The target is a TIGR02266 family protein from a Deltaproteobacteria bacterium.

Target sequence: MPGLEQRQHPRFQTRIFGVFAADIDVNETEMLMTNLSLGGAFVRTDEPAPPGSTVTLRFYLPTEDTPVSVIGEVVWWRPSAEQGEPGMGVKFVQGRQEDFEKLKHYITLLVEQELFHDKT

Starting minibinder sequence: DERARIIRAFLVVHRAYFRYLQENPGRRLSSDELVEALGEEVIQRVRRRLGISLEELVELGLSARVSRLSRFLREVDGFDFFIAIFEEAARQAQ

Structure prediction before any mutation:
């Protein structure tokens, strides 16, 4: 389905707290998700994983009682503060349908909320 | 553990803050005004969700102030309200 992969996902300036674990590591590291879309996010953390890593993200939307869990691939990184905020660009590659529906619901509400947040 | 309790408390407060924004488009209250409007309900909801006393909530607030977790939480909208909830709990416990 090449056409589906070429659609752009709009990104929203949001700040969502969560944790991630790289590869099969059971230890979770704190993170802040920013620049969020249905297809990915920038993950701000002092301990980013290198490009090509698989990460499990677990993050807390204010619209849901349970965290959203997705599997992502690190596509680029900023490993140290000398180059700006440390972190990694993550593409979402796998997850449960119910988790992506939670994310979609939240993004829909962000669109509504953004229409009134001092744009006028 | 204590880190998990801080996260759970934050989530309750963040949810209340987000819901307020959805229900009051275009209106922005300060943290003090939010505490006056929502504080008692949010304090009781945090206590109920975590199964803790008011004094334990005050202690959790002290821990939250020194936690490395707060480096990330302070960037989330509603963090000032989250801190103000702990301050209000401390006032009630006096």
């Amino acid at each position: 389905m090449p056409g589906l992969e070429q659609r752009q996902h709009p990104r929203f300036q949001t700040r969502i707290f969560g944790v991630f674990a790289a590869d099969i590591d059971v230890n979770e590291t704190e993170m802040l998700m920013t620049n969020l879309s249905l297809g990915g996010a920038f993950v701000r953390t002092d301990e980013p994983a290198p490009p090509g890593s698989t990460v499990t993200l677990r993050f807390y939307l204010p619209t849901e009682d349970t965290p959203v869990s997705v599997i992502g691939e690190v596509v680029w990184w900023r490993p140290s503060a000398e180059q700006g905020e440390p972190g990694m660009g993550v593409k979402f590659v796998q997850g449960r349908q119910e988790d992506f529906e939670k994310l979609k619901h939240y993004i829909t509400l962000l669109v509504e909320q953004e229409l009134f947040h001092d744009k006028t | 553990d204590e880190r998990a309790r801080i996260i759970r408390a934050f989530l309750v407060v963040h949810r209340a803050y987000f819901r307020y924004l959805q229900e009051n488009p275009g209106r922005r209250l300060s943290s003090d005004e939010l505490v006056e409007a929502l504080g008692e309900e949010v304090i009781q909801r945090v206590r109920r969700r975590l199964g803790i006393s008011l004094e334990e909530l005050v202690e959790l607030g002290l821990s939250a102030r020194v936690s490395r977790l707060s480096r990330f939480l302070r960037e989330v909208d509603g963090f000032d309200f989250f801190i103000a909830i702990f301050e209000e709990a401390a006032r009630q416990a006096q």

All structures and binding changes described here are computed predictions, not experimental observations.

## Variant 1: Arg15→Tyr

Arg15, in the binder's first helix, forms a salt bridge with target Asp65 and a hydrogen bond to the backbone of target Glu64. The predicted effect of tyrosine is strongly negative, and the starting design remains the incumbent. No reliable complex emerges, perhaps because the ring forfeits arginine's interactions and fits poorly in these surroundings.

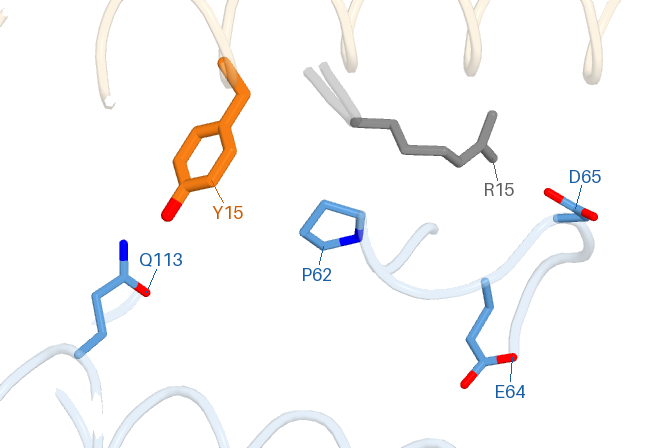
Arg15→Tyr laid onto the starting pose near target Pro62, Glu64, Asp65 and Gln113, with the old side chain gray, the new one orange and target residues blue. Only one of the repeated predictions is pictured each time, with dashes for its possible hydrogen bonds; only those that persist from model to model count as bonds in the text.

## Variant 2: Arg8→Glu

Binder Arg8, also in helix 1, has no persistent contact with the target. Reversing its charge leaves predicted affinity essentially unchanged, so the incumbent stays. Glutamate finds no partner either, and a salt bridge from binder Glu75 to target Arg15 disappears at no apparent cost.

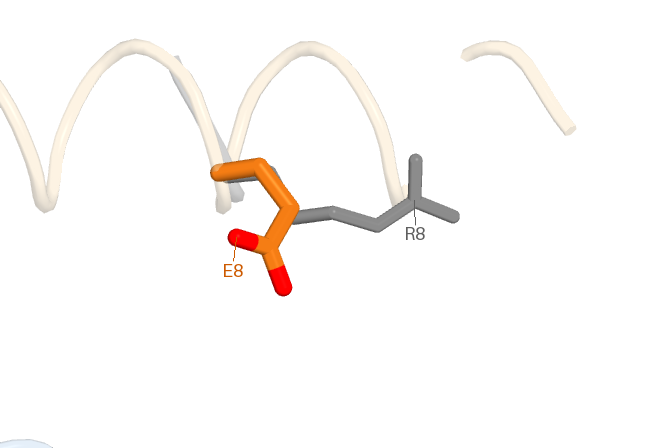
Arg8→Glu, with no target residue close enough to be drawn.

## Variant 3: His14→Phe

Binder His14 rests against Pro62 in a target loop. Phenylalanine is expected to hurt binding and is not kept. It retains Pro62 and adds target Ile16, while the binder gains packing on target Leu115 and loses its Glu75 bridge to target Arg15. These mixed shifts do not clearly explain the result.

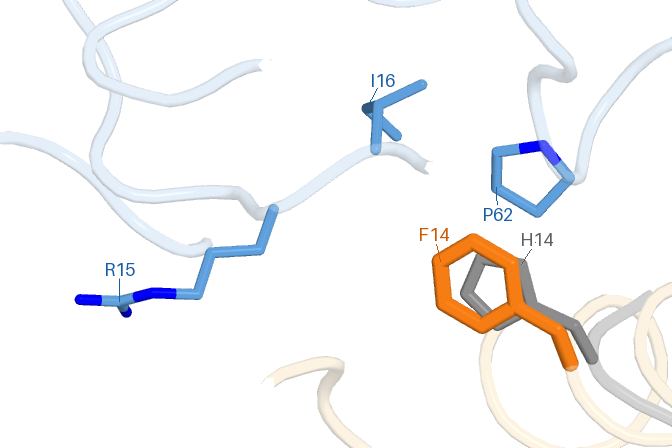
His14→Phe with target Arg15, Ile16 and Pro62.

## Variant 4: Ile7→Ser

Ile7, in binder helix 1, packs against two aromatic residues on the target's strands, Phe17 and Tyr60. With serine, predicted affinity decreases, and isoleucine stays. Serine only grazes Phe17 and is probably too small and polar to cover these rings.

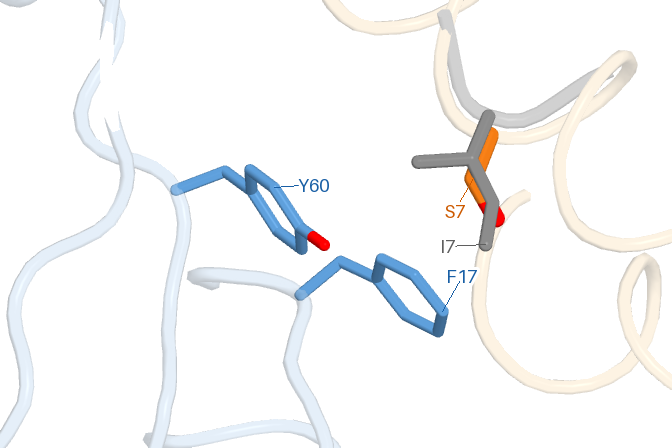
Ile7→Ser beside target Phe17 and Tyr60.

## Variant 5: Ile7→Met and Glu75→Gln

Binder Ile7 lies on target Phe17 and Tyr60, while Glu75, in binder helix 4, touches target Leu32 and forms salt bridges with target Arg15 and Arg44. The pair of changes is predicted to impair binding severely and is discarded. The binder has no dependable placement. Neutralizing a carboxylate between arginines is a plausible cause, but this variant cannot separate the changes.

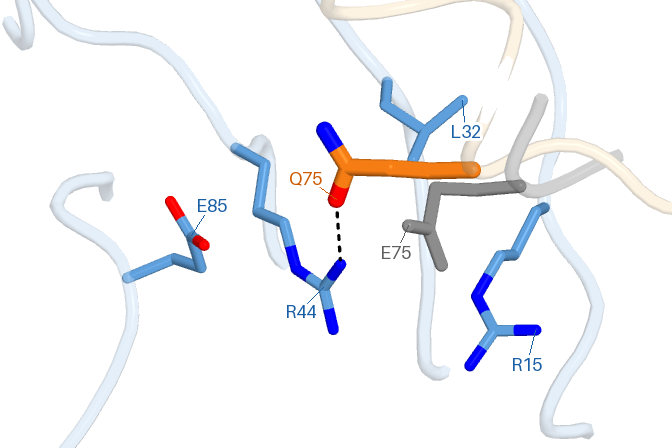
Glu75→Gln with target Arg15, Leu32, Arg44 and Glu85.

## Variant 6: Arg71→Leu and Leu73→Ala

In binder helix 4, Arg71 pairs with target Asp46 and Leu73 leans on target Phe17. Predicted affinity decreases sharply, leaving the incumbent in place. No convincing bound structure is found. The lost charge, the lost hydrophobic bulk or both could be responsible.

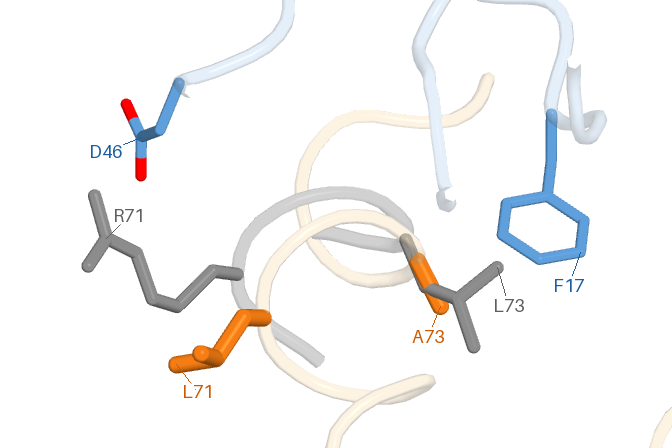
Arg71→Leu and Leu73→Ala near target Phe17 and Asp46.

## Variant 7: Arg15→Leu

Leucine replaces the binder arginine that engages target Glu64 and Asp65. This is expected to hurt badly and is dropped. As with tyrosine, the binding arrangement becomes uncertain, suggesting that the starting design leans on arginine to hold this acidic loop.

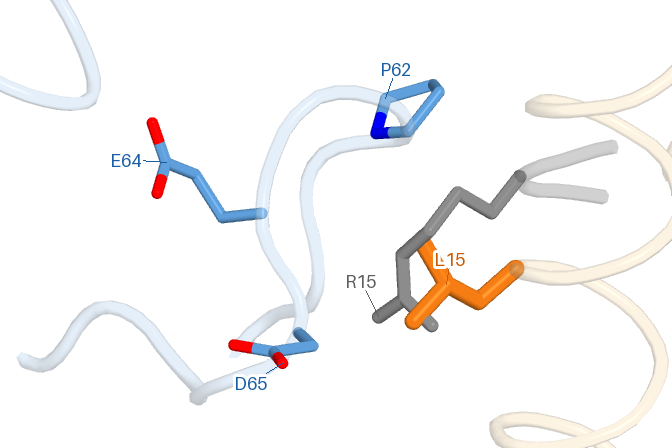
Arg15→Leu near target Pro62, Glu64 and Asp65.

## Variant 8: Leu11→Gly and Arg15→Phe

Binder Leu11 packs on target Tyr60, one helical turn from the arginine that holds target Glu64 and Asp65. Together the changes are predicted to improve binding, and this variant becomes the incumbent.

Phe15 lies against target Thr63, Glu64 and Asp65, while Gly11 barely brushes the target. Arg49, from binder helix 2, takes over the salt bridge to Asp65 and also hydrogen-bonds to its backbone. Removing the leucine may let the loop settle against the ring and within reach of Arg49, though neither change is tested alone.

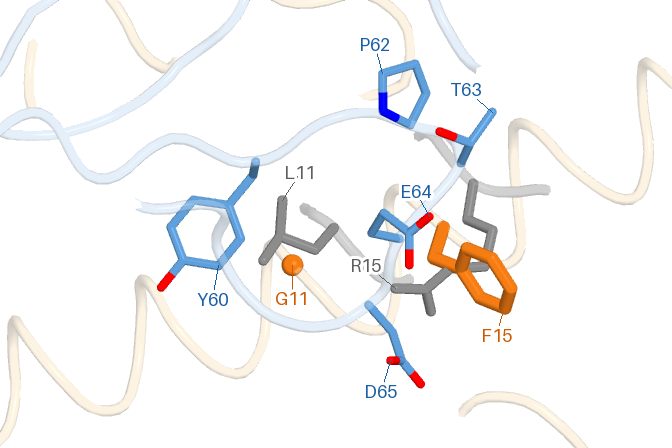
Leu11→Gly and Arg15→Phe with target Tyr60 and the loop from Pro62 to Asp65.

## Variant 9: Leu73→Trp

Binder Leu73 still sits on target Phe17. The predicted effect of tryptophan is negative, so leucine remains. The indole keeps Phe17 and hydrogen-bonds to target Glu30, but binder Phe72 loses contact with that glutamate. The large ring may disturb its neighbor's fit.

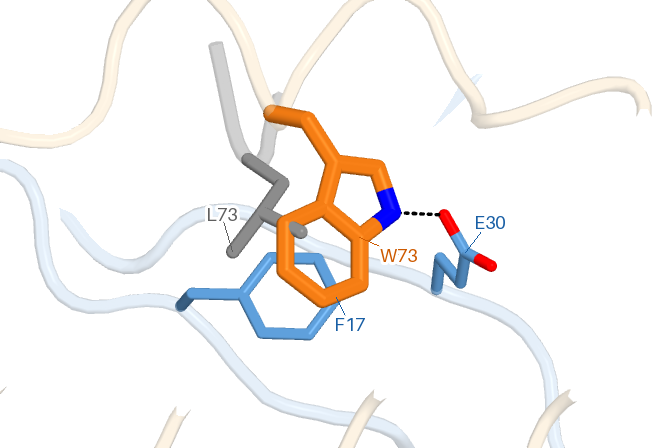
Leu73→Trp beside target Phe17 and Glu30.

## Variant 10: Phe15→Tyr and Phe18→Val

Binder Phe15 covers the target loop from Thr63 to Asp65, and binder Phe18 touches Pro62, Thr63 and Leu109, the last in a target helix. This combination is expected to hurt considerably and is set aside. Tyrosine keeps the same partners, whereas valine reaches only Pro62. That points toward the smaller residue at 18, without clearing the added hydroxyl at 15.

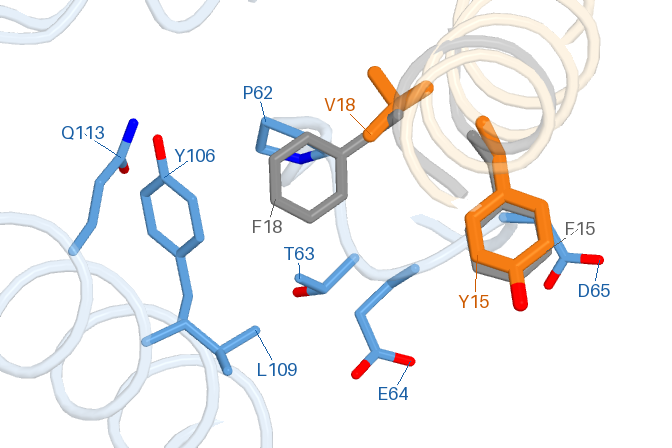
Phe15→Tyr and Phe18→Val with target Pro62 through Asp65, Tyr106, Leu109 and Gln113.

## Variant 11: Phe15→Leu

Here binder Phe15, lying on target Thr63, Glu64 and Asp65, changes alone. Predicted affinity decreases, and phenylalanine is retained. Leucine misses Glu64, and binder Arg49 loses its hydrogen bond to the Asp65 backbone. With glycine at 11, a flat ring seems to support this loop better than a branched chain.

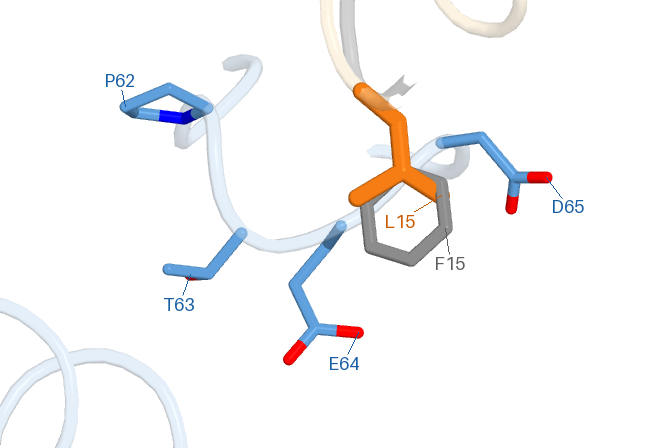
Phe15→Leu against target Pro62, Thr63, Glu64 and Asp65.

## Variant 12: Leu73→Tyr

Tyrosine replaces binder Leu73 next to target Phe17. It is predicted to impair binding, and the incumbent stands. The Phe17 contact survives and binder Arg3 gains packing on target Glu30, so the contacts reveal no obvious penalty. Taken with tryptophan, the result suggests that a bulky aromatic fits poorly here.

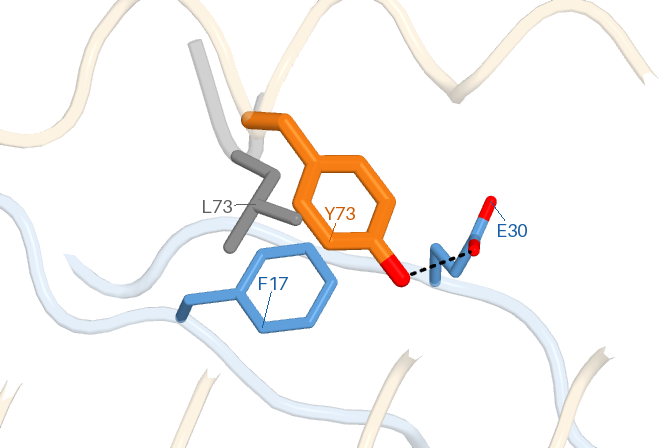
Leu73→Tyr beside target Phe17 and Glu30.

## Variant 13: Phe18→Glu

Binder Phe18 spans target Pro62, Thr63 and Leu109. Glutamate has a negative predicted effect and is not adopted. Like valine, it touches only Pro62. It probably gives up useful nonpolar packing, and it brings negative charge toward an already acidic loop.

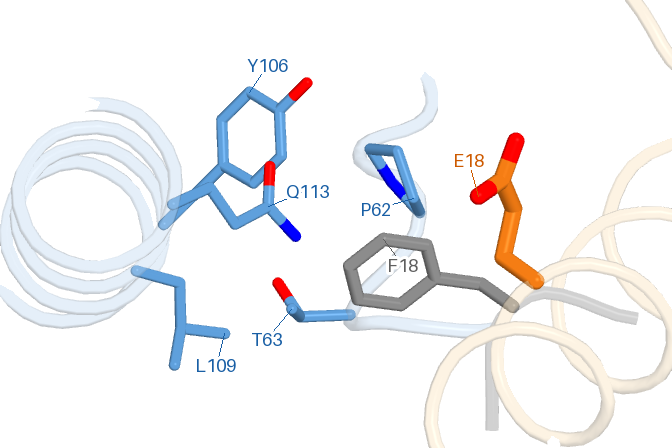
Phe18→Glu with target Pro62, Thr63, Tyr106, Leu109 and Gln113.

## Variant 14: Phe18→Leu and Arg71→Lys

Binder Phe18 packs on target Pro62, Thr63 and Leu109, while binder Arg71 bridges to target Asp46 close to the like charge of target Arg44. Predicted affinity decreases steeply, and neither change is kept. The complex cannot be modelled with confidence. Both changes preserve chemical class, so shape or reach may matter at one or both positions.

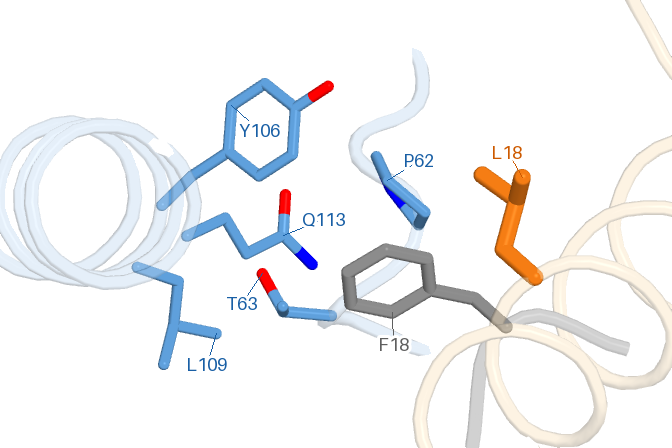
Phe18→Leu with target Pro62, Thr63, Tyr106, Leu109 and Gln113.

## Variant 15: Leu73→Met

Methionine takes the place of binder Leu73 against target Phe17. The predicted effect is about neutral, and the incumbent keeps its leucine. The contact is preserved, probably because a flexible nonpolar chain of similar size fits where the larger rings do less well.

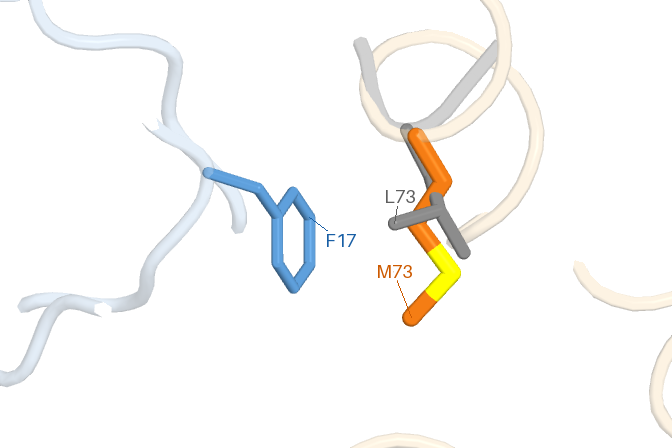
Leu73→Met against target Phe17.

## Variant 16: Phe72→Asn

Phe72, in binder helix 4, nestles among target Phe17, Glu30, Met31, Leu32, Arg44 and Thr45. Asparagine is expected to hurt and is not carried forward. It hydrogen-bonds to Arg44 but no longer reaches Glu30 or Thr45. The polar bond apparently cannot repay the loss of a ring spread across the target's strands.

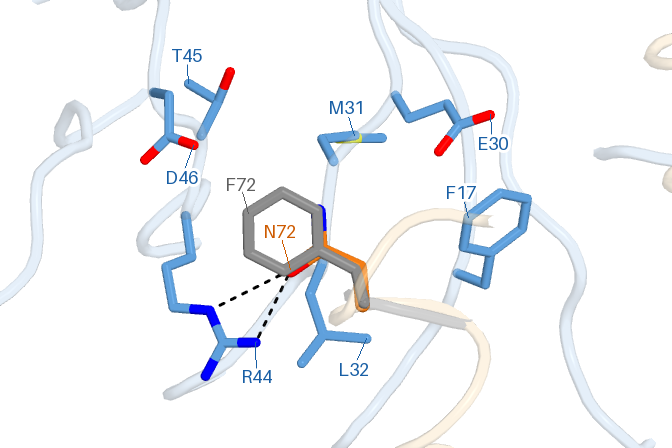
Phe72→Asn among target Phe17, Glu30, Met31, Leu32, Arg44, Thr45 and Asp46.

## Variant 17: Ile7→Met

Binder Ile7, on target Phe17 and Tyr60, now becomes methionine with Glu75 intact. Predicted affinity increases, making this the new incumbent.

Met7 keeps both rings, extends to target Val19 and makes a backbone hydrogen bond with Tyr60. Binder Phe10 and Leu69 gain contacts with Tyr60 and Phe17 respectively, and binder Arg3 hydrogen-bonds to the backbone of target Glu28, although Arg49 loses its backbone bond to Asp65. The longer chain likely fills this hydrophobic patch better. Suspicion for variant 5 therefore shifts toward Glu75→Gln, though positions 11 and 15 also differed there.

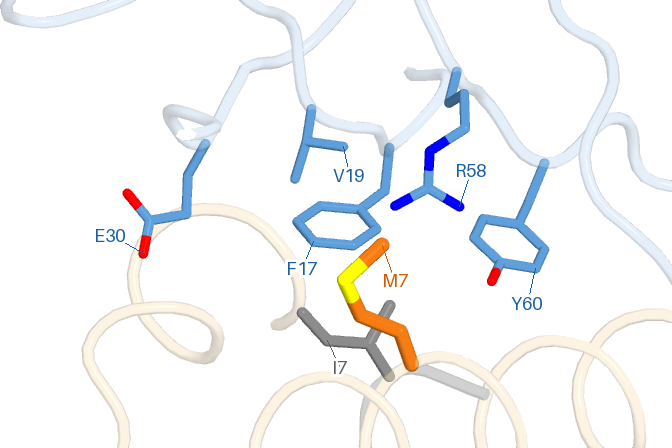
Ile7→Met with target Phe17, Val19, Glu30, Arg58 and Tyr60.

## Variant 18: Arg8→Glu

In the incumbent, binder Arg8 makes only glancing contact with target Tyr60. This time the predicted effect of glutamate is positive, and the variant takes over as incumbent. Glu8 is just as peripheral, so the contacts explain neither the gain nor its absence in variant 2. Longer-range electrostatics in the altered binder is one possibility.

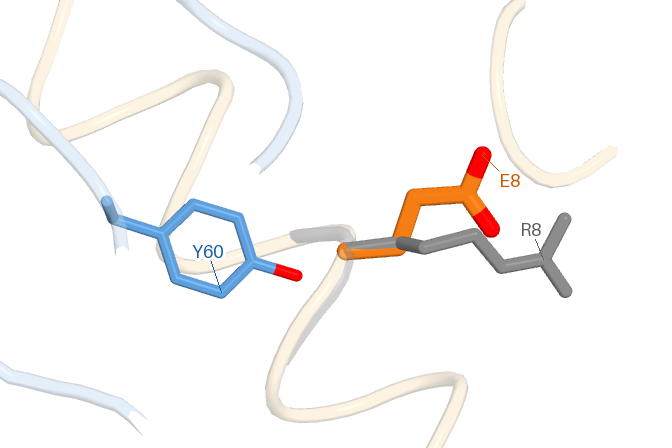
Arg8→Glu near target Tyr60.

## Variant 19: Arg3→Met

Arg3, at the start of binder helix 1, forms a salt bridge with target Glu30 and a hydrogen bond to the Glu28 backbone. Methionine is predicted to impair binding, so arginine stays. Met3 scarcely touches Glu30, and binder Arg68 also loses its bridges to target Glu30 and Glu47. Arg3 probably helps organize the charge pairing along this acidic edge.

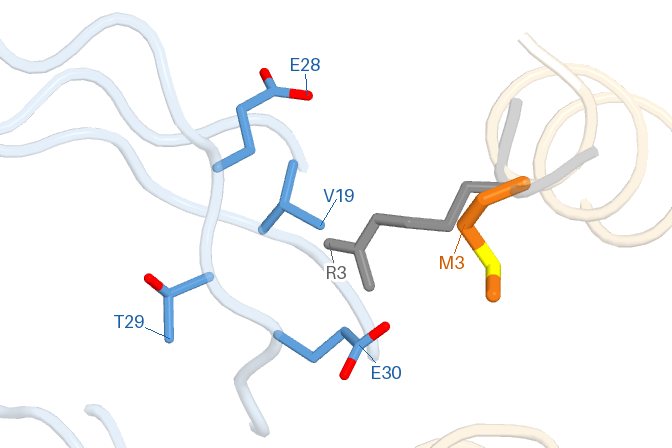
Arg3→Met with target Val19, Glu28, Thr29 and Glu30.

## The resulting design

The best design overall is variant 18, carrying Ile7→Met, Arg8→Glu, Leu11→Gly and Arg15→Phe. Its interface is modelled confidently, and it is predicted to bind much better than the starting design.

Final sequence: DERARIMEAFGVVHFAYFRYLQENPGRRLSSDELVEALGEEVIQRVRRRLGISLEELVELGLSARVSRLSRFLREVDGFDFFIAIFEEAARQAQ

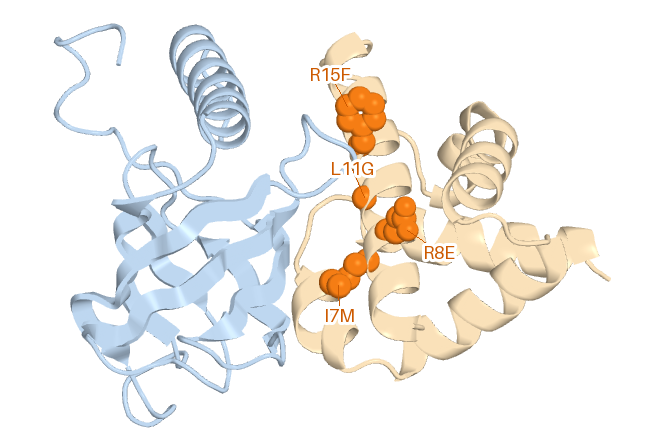
The final complex, with the target pale blue, the binder pale orange and the side chains that differ from the start shown as orange spheres.

## What this target wants

The predictions favor a nonpolar cover over target Phe17, Val19 and Tyr60. In the binder, that means methionine at 7, supported by Phe10 and Leu69, a broad ring at 72, and leucine or methionine at 73. Avoid small polar residues at 7 and 72, and bulky aromatics at 73.

Along the target loop from Pro62 to Asp65, they favor histidine over phenylalanine at binder position 14, phenylalanine at 15 together with glycine at 11, and phenylalanine at 18. While Leu11 is present, tyrosine and leucine are poor substitutes for Arg15.

Around this packing, they favor complementary charges: binder Arg3 and Arg68 at target Glu30, Arg49 at Asp65, Arg71 at Asp46 and Glu75 at Arg44. Only Arg3 among these is tested alone, so the case for the others is less direct. Glutamate at the peripheral position 8 is also favored, but its predicted benefit appears only with the other retained changes in place.